The target is a bacterial protein containing a carboxypeptidase regulatory-like domain. Its site is a patch of strands and adjoining loops, approached here by a nanobody.

Target sequence: MPSQPPASLVVDGPLPDQLAMGLVVIRYRAENLRIVPVYGPAALDVSPRIGHIHVTVDDAPWHWADGSGDPLIIQGLPPGPHKVLVQLADPTHKVIDSKTVDLVITTQGGHH

Starting nanobody: QVQLVETGGGLVQPGGSLRLSCTASGFTSRSIGMYWVRQAPGKGLEWLSGINLINGKPSYARSVKGRFTISRDNAKNTLYLQMNSLQPDDTAVYFCVKAEFFEGGSYYKLYWGQGTQVTVSS

Backbone model:
Amino acid sequence: MPSQPPASLVVDGPLPDQLAMGLVVIRYRAENLRIVPVYGPAALDVSPRIGHIHVTVDDAPWHWADGSGDPLIIQGLPPGPHKVLVQLADPTHKVIDSKTVDLVITTQGGHH
Amino acid sequence: QVQLVETGGGLVQPGGSLRLSCTASGFTSRSIGMYWVRQAPGKGLEWLSGINLINGKPSYARSVKGRFTISRDNAKNTLYLQMNSLQPDDTAVYFCVKAEFFEGGSYYKLYWGQGTQVTVSS
């Protein structure tokens, strides 16, 4: 099998209208990798290659996995600066690429 | 809807102890973690301690490790923060926060308590 081009992550800045209301909406895509919710070592054999993302908000000691490809929606951040770490991972959760989105919440509408 | 109510704050002398409680209603299987943060006057939020609700493992910021202990009582739906050896720079509003995800992971929501004031002063 010919080698595949490197996989990479593209993450957009948060949508501005939603951010102004205190709601974080972040679109992302992977290049040379399909985002799907399929995990485990056998999934490494799939071609074109597959994976998912890991998301960490504000250096929390946990993250979650998202294989949907849908925009990330994050609610409940207090006013002030925040960061969202988005990592592209293979089906065994090994990190391939990462991006950090810096943002500022100016409205306290996310505490409900 | 998840609601969080903190209690146990107050005025304490340096070197003293307090135990904060956070009683939650509406816990779901979507919860991945709960944690304590604080906000000192004029400062940003500082993460202190969290517990992974799936495996029960606690974590601590270096600034509080050894002095603070996080624990929970599942029967009472209550998270605790035992705070020992308190000093004036621990003065802050302390918040309980619960993290939940929805929609297969595309939607992440933080629920916040109202906060409880801790004042460490002689």

All structures and outcomes here come from computation, not experiment. Residues are numbered sequentially along each chain, not by an antibody scheme.

At the start, the binder's CDR3 pairs backbone to backbone with the target strand carrying Ile73 and Gln75, while CDR1 rests against target Trp62 and Trp64. Each mutant is made from the best design so far, called the template.

Q: If G33E is made, does predicted binding suffer?

A: No, it is predicted to improve. Binder Gly33, in CDR1, only grazes target Trp62, whereas glutamate hydrogen-bonds to target Trp64, plausibly through the indole NH. The pose also shifts: binder Trp47 trades target Pro61 for Ala60 and Trp62, and binder Leu110 reaches target Leu77, so the new bond may be only part of the gain. G33E joins the template.

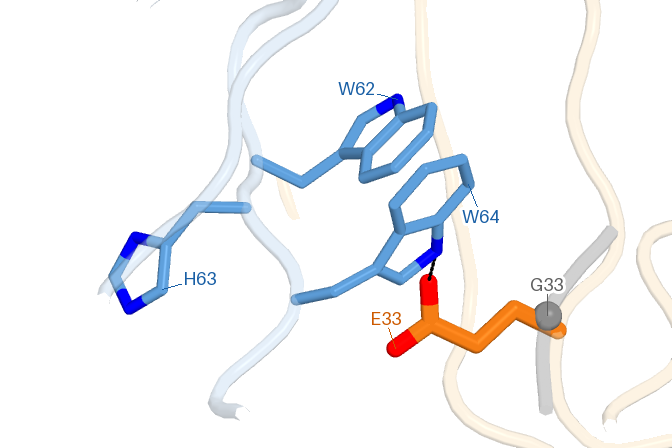
G33E, with the old side chain gray, the new one orange, and target Trp62, His63 and Trp64 blue. Dashes in these pictures mark polar contacts in a single prediction; the text counts only contacts that most of the models share.

Q: Does E33W favour binding or disfavour it?

A: It strongly disfavours predicted binding. Binder Glu33 hydrogen-bonds to target Trp64, but the mutant cannot be placed reliably. Tryptophan lacks an equivalent acceptor and is probably too bulky here.

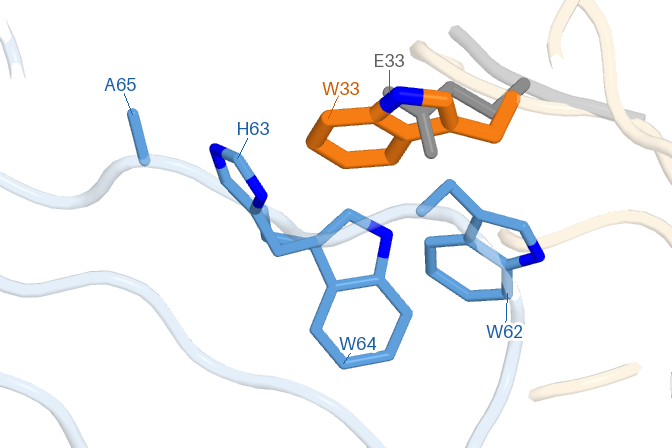
E33W laid onto the template's pose, beside target Trp62 and Trp64.

Q: Is binding better after Y35L+S106N, or not?

A: Not better; it is predicted to be far worse. In the template, CDR1 Tyr35 lies against target Trp62 and hydrogen-bonds to Trp64, while CDR3 Ser106 pairs with the backbone of target Ile73. The mutant has no dependable pose. Losing the ring and hydroxyl of tyrosine is a plausible cause, but neither change is tested alone.

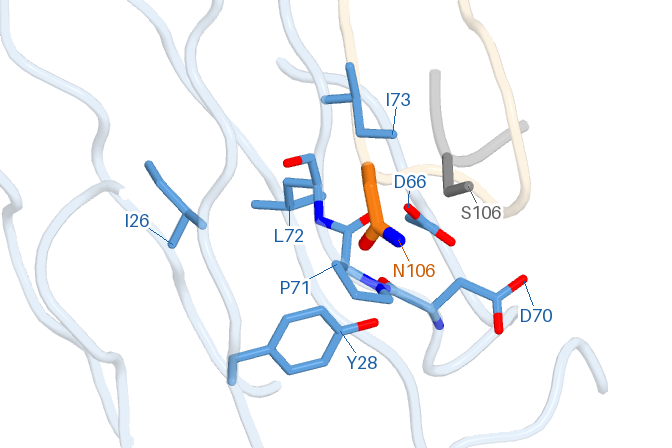
S106N laid onto the template's pose, near target Asp70, Pro71 and Ile73.

Q: What effect does G104E have on affinity for the target?

A: Predicted affinity falls steeply. Binder Gly104, in CDR3, merely brushes target Ser68, so its contacts do not explain why no convincing complex emerges. The loop may need a backbone shape that glycine adopts most easily.

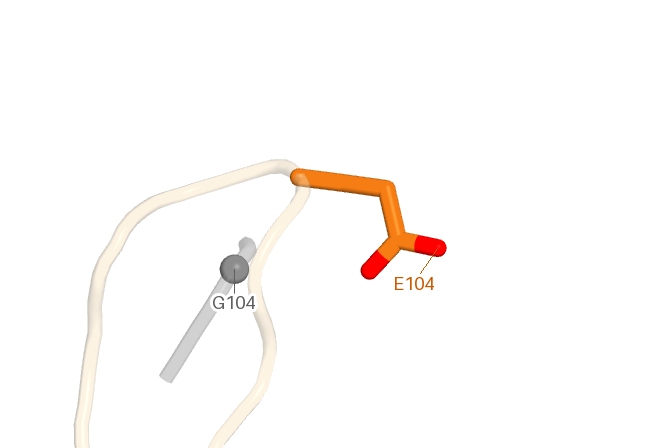
G104E laid onto the template's pose, with no target residue near enough to draw.

Q: Does the L110K mutant gain or lose affinity?

A: It loses a great deal of predicted affinity. CDR3 Leu110 pairs with the backbone of target Gln75 and nestles against Gly76 and Leu77. With lysine the placement is uncertain, perhaps because a charge is costly to bury in this largely nonpolar spot.

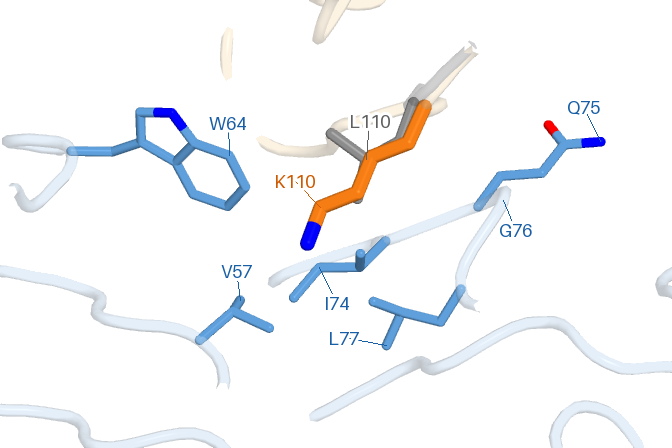
L110K laid onto the template's pose, by target Gln75, Gly76 and Leu77.

Q: Could you help me check whether the S59W version is a better binder than the template?

A: It is predicted to be a much poorer one. CDR2 Ser59 sits against target Trp62, and the mutant yields no reliable pose. There may be too little room for an indole ring.

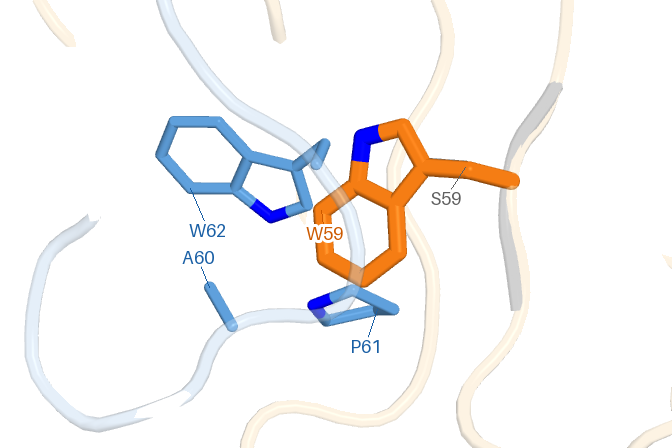
S59W laid onto the template's pose, beside target Ala60, Pro61 and Trp62.

Q: If L110I is made, does binding suffer?

A: Yes, modelled binding suffers badly. Binder Leu110 fits against target Gly76 and Leu77, but isoleucine gives no trustworthy complex. The two are equally large and similarly hydrophobic, so shape seems to matter: isoleucine branches nearer the backbone, which here pairs with target Gln75.

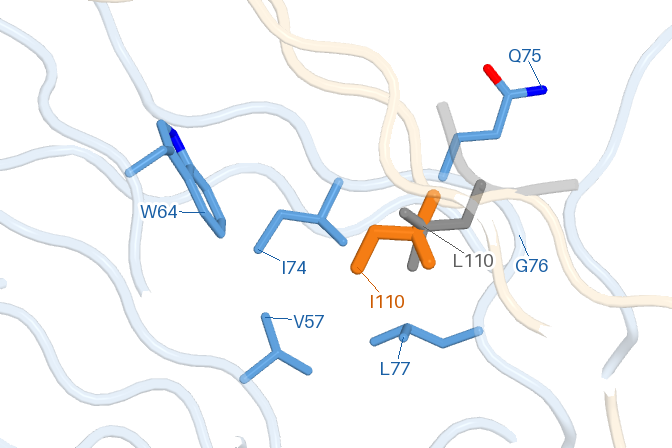
L110I with target Trp64, Gln75, Gly76 and Leu77.

Q: Does F101R+S106Y favour binding or disfavour it?

A: It strongly favours predicted binding. In CDR3, Tyr106 keeps serine's backbone bond to target Ile73 and adds packing against Ser68, Asp70 and Ile73. Binder Phe101 leans on target Trp64, whereas Arg101 only skims Ala65. The broad tyrosine ring offers a likely explanation, though neither change is isolated. Both join the template.

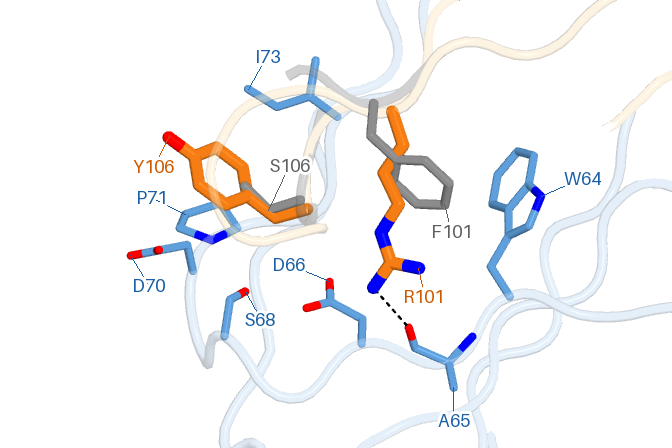
F101R+S106Y with target Trp64, Ala65, Ser68, Asp70 and Ile73.

Q: Is binding better after Y107L, or not?

A: No, it is computed to be much worse. CDR3 Tyr107 covers target Ile73 and hydrogen-bonds to Gln75, while the mutant cannot be positioned with confidence. Leucine is greasy but lacks the flat ring and polar tip that this surface appears to prefer.

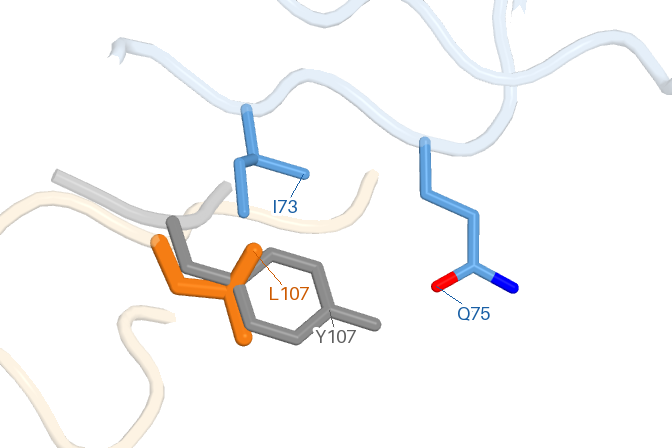
Y107L laid onto the template's pose, beside target Ile73 and Gln75.

Q: How does S59N+Y108K affect affinity?

A: Expected affinity decreases sharply. CDR3 Tyr108 contacts target Trp64 and Leu72 and pairs with the backbone of Ile73 and Gln75; lysine retains only the Trp64 contact. Binder Ser59 rests on target Pro61, whereas asparagine just grazes Trp62. The pose shifts, and binder Glu33 and Tyr35 lose their hydrogen bonds to target Trp64. Disrupted strand pairing probably contributes, but the two changes cannot be separated.

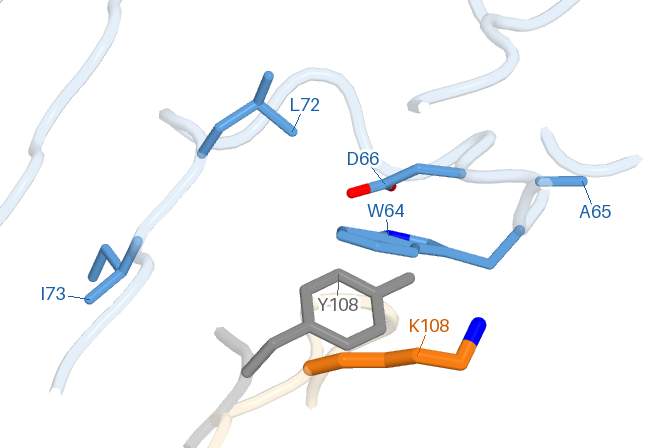
Y108K with target Trp64, Leu72 and Ile73.

Q: Does the Y107L+K109L mutant gain or lose affinity?

A: It loses predicted affinity by a wide margin. Binder Leu107 still touches target Ile73 but lacks tyrosine's hydrogen bond to Gln75. Next along the paired stretch of CDR3, Tyr108 loses target Leu72, Leu109 meets Gln75 as lysine does, and Leu110 loses Trp64. Y107L is already damaging alone, and K109L does not rescue it.

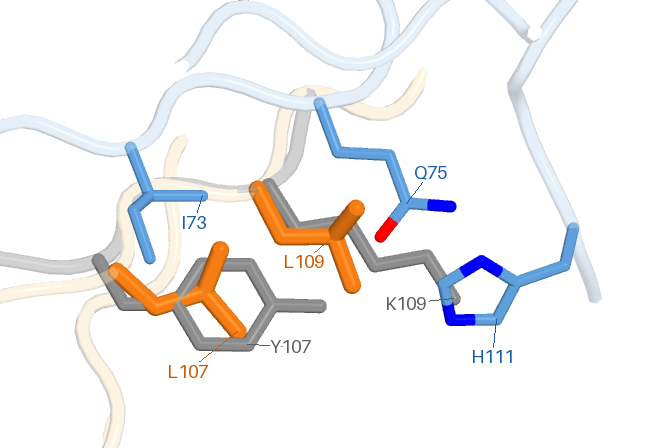
Y107L+K109L with target Ile73, Gln75 and His111.

Q: Would you check whether the Y108W version binds better than the template?

A: It is modelled as a far poorer binder. Binder Tyr108 fits against target Trp64 and Leu72, but tryptophan leaves no credible pose. Being aromatic seems insufficient, and the larger ring may crowd the paired strands.

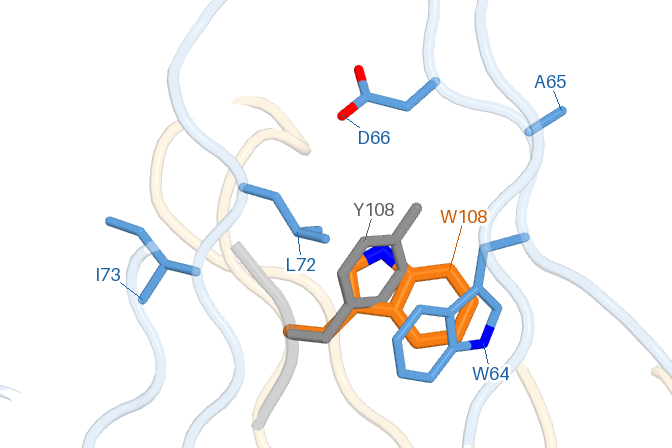
Y108W laid onto the template's pose, near target Trp64, Leu72 and Ile73.

Q: If Y106D+K109D is made, does binding suffer?

A: Yes, predicted binding suffers severely. Binder Tyr106 spreads over target Ser68, Asp70 and Ile73, and binder Lys109 lies along Gln75; the mutant has no reliable placement. Short aspartates offer less packing surface, and one may be repelled by target Asp70. Either change could be responsible.

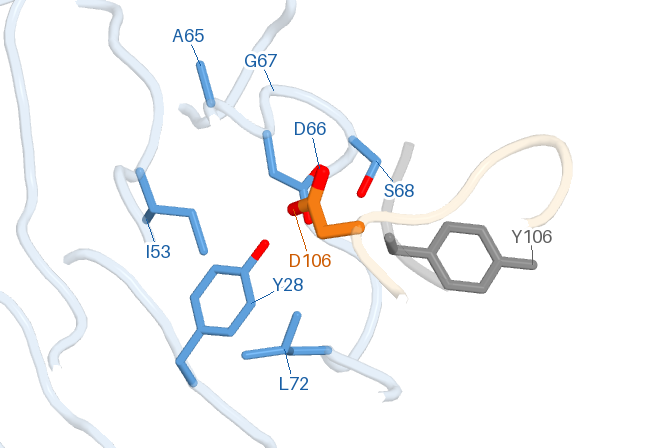
Y106D laid onto the template's pose, near target Asp66, Ser68 and Leu72.

Q: Does Y108F favour binding or disfavour it?

A: It heavily disfavours computed binding. Phenylalanine keeps the contact with target Trp64 but loses Leu72 and the backbone bonds to Ile73 and Gln75. The pose moves, and binder Tyr106 comes away from target Asp70 and Ile73. Only a hydroxyl is removed, and it has no evident hydrogen bond to the target in the template, so the contacts leave its importance unexplained.

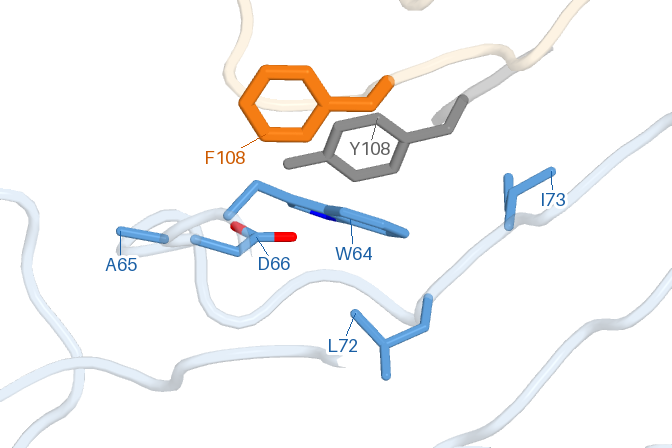
Y108F with target Trp64, Asp66, Leu72 and Ile73.

Q: Is binding better after G104N, or not?

A: No, the prediction is far worse. Binder Gly104 hardly reaches target Ser68, yet asparagine leaves the complex uncertain. Since neutral asparagine and charged glutamate both fare badly, loop geometry is a likelier reason than charge.

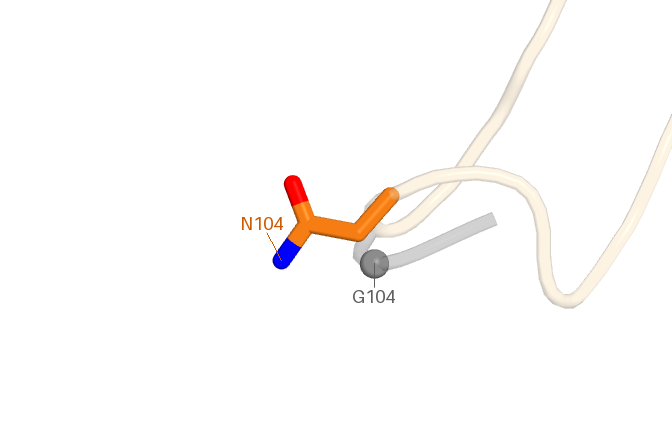
G104N laid onto the template's pose, with no target residue close enough to show.

Q: What does K109A do to affinity?

A: Predicted affinity drops greatly. Binder Lys109 runs alongside target Gln75, and with alanine no dependable pose is found. The long side chain may supply packing that a methyl group cannot, although its charge could also matter.

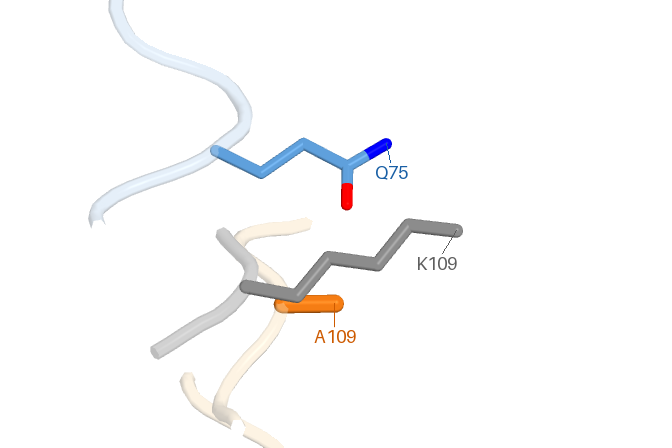
K109A laid onto the template's pose, beside target Gln75.

The best design overall is G33E+F101R+S106Y, which has a confidently modelled interface and is predicted to bind far better than the start.

Final sequence: QVQLVETGGGLVQPGGSLRLSCTASGFTSRSIEMYWVRQAPGKGLEWLSGINLINGKPSYARSVKGRFTISRDNAKNTLYLQMNSLQPDDTAVYFCVKAERFEGGYYYKLYWGQGTQVTVSS

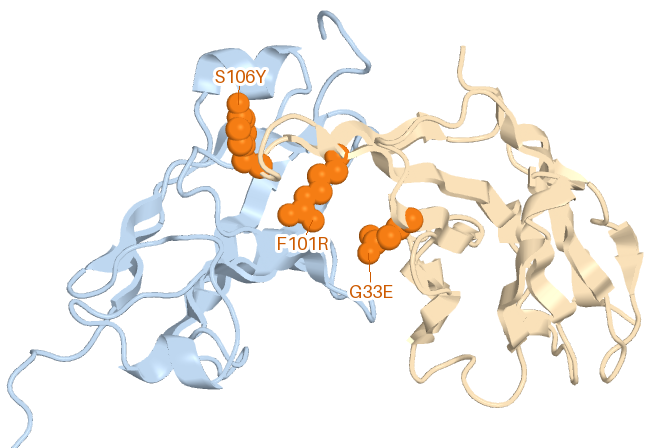
The whole final complex, with the target pale blue, the binder pale orange and the side chains of G33E+F101R+S106Y as orange spheres.

The predictions favour a binder whose CDR3 pairs with the target backbone at Ile73 and Gln75 and packs closely around that strand. On the binder, this means tyrosine at 106 for broad contact (tested together with Arg101), tyrosine at 107 for packing and a hydrogen bond, tyrosine specifically at 108, a long lysine at 109 and leucine's shape at 110. In CDR1, they favour Glu33 and Tyr35 as hydrogen-bond partners for target Trp64. Framework Leu45, Trp47 and Trp112 add hydrophobic contact with the target's loops, though none is varied.

The predictions argue against tryptophan at binder positions 33 and 59, replacing Gly104, shortening Lys109 to alanine, and placing aspartates at 106 and 109 together. Even conservative changes along the paired strand, such as Y108F and L110I, are expected to cost much of the affinity.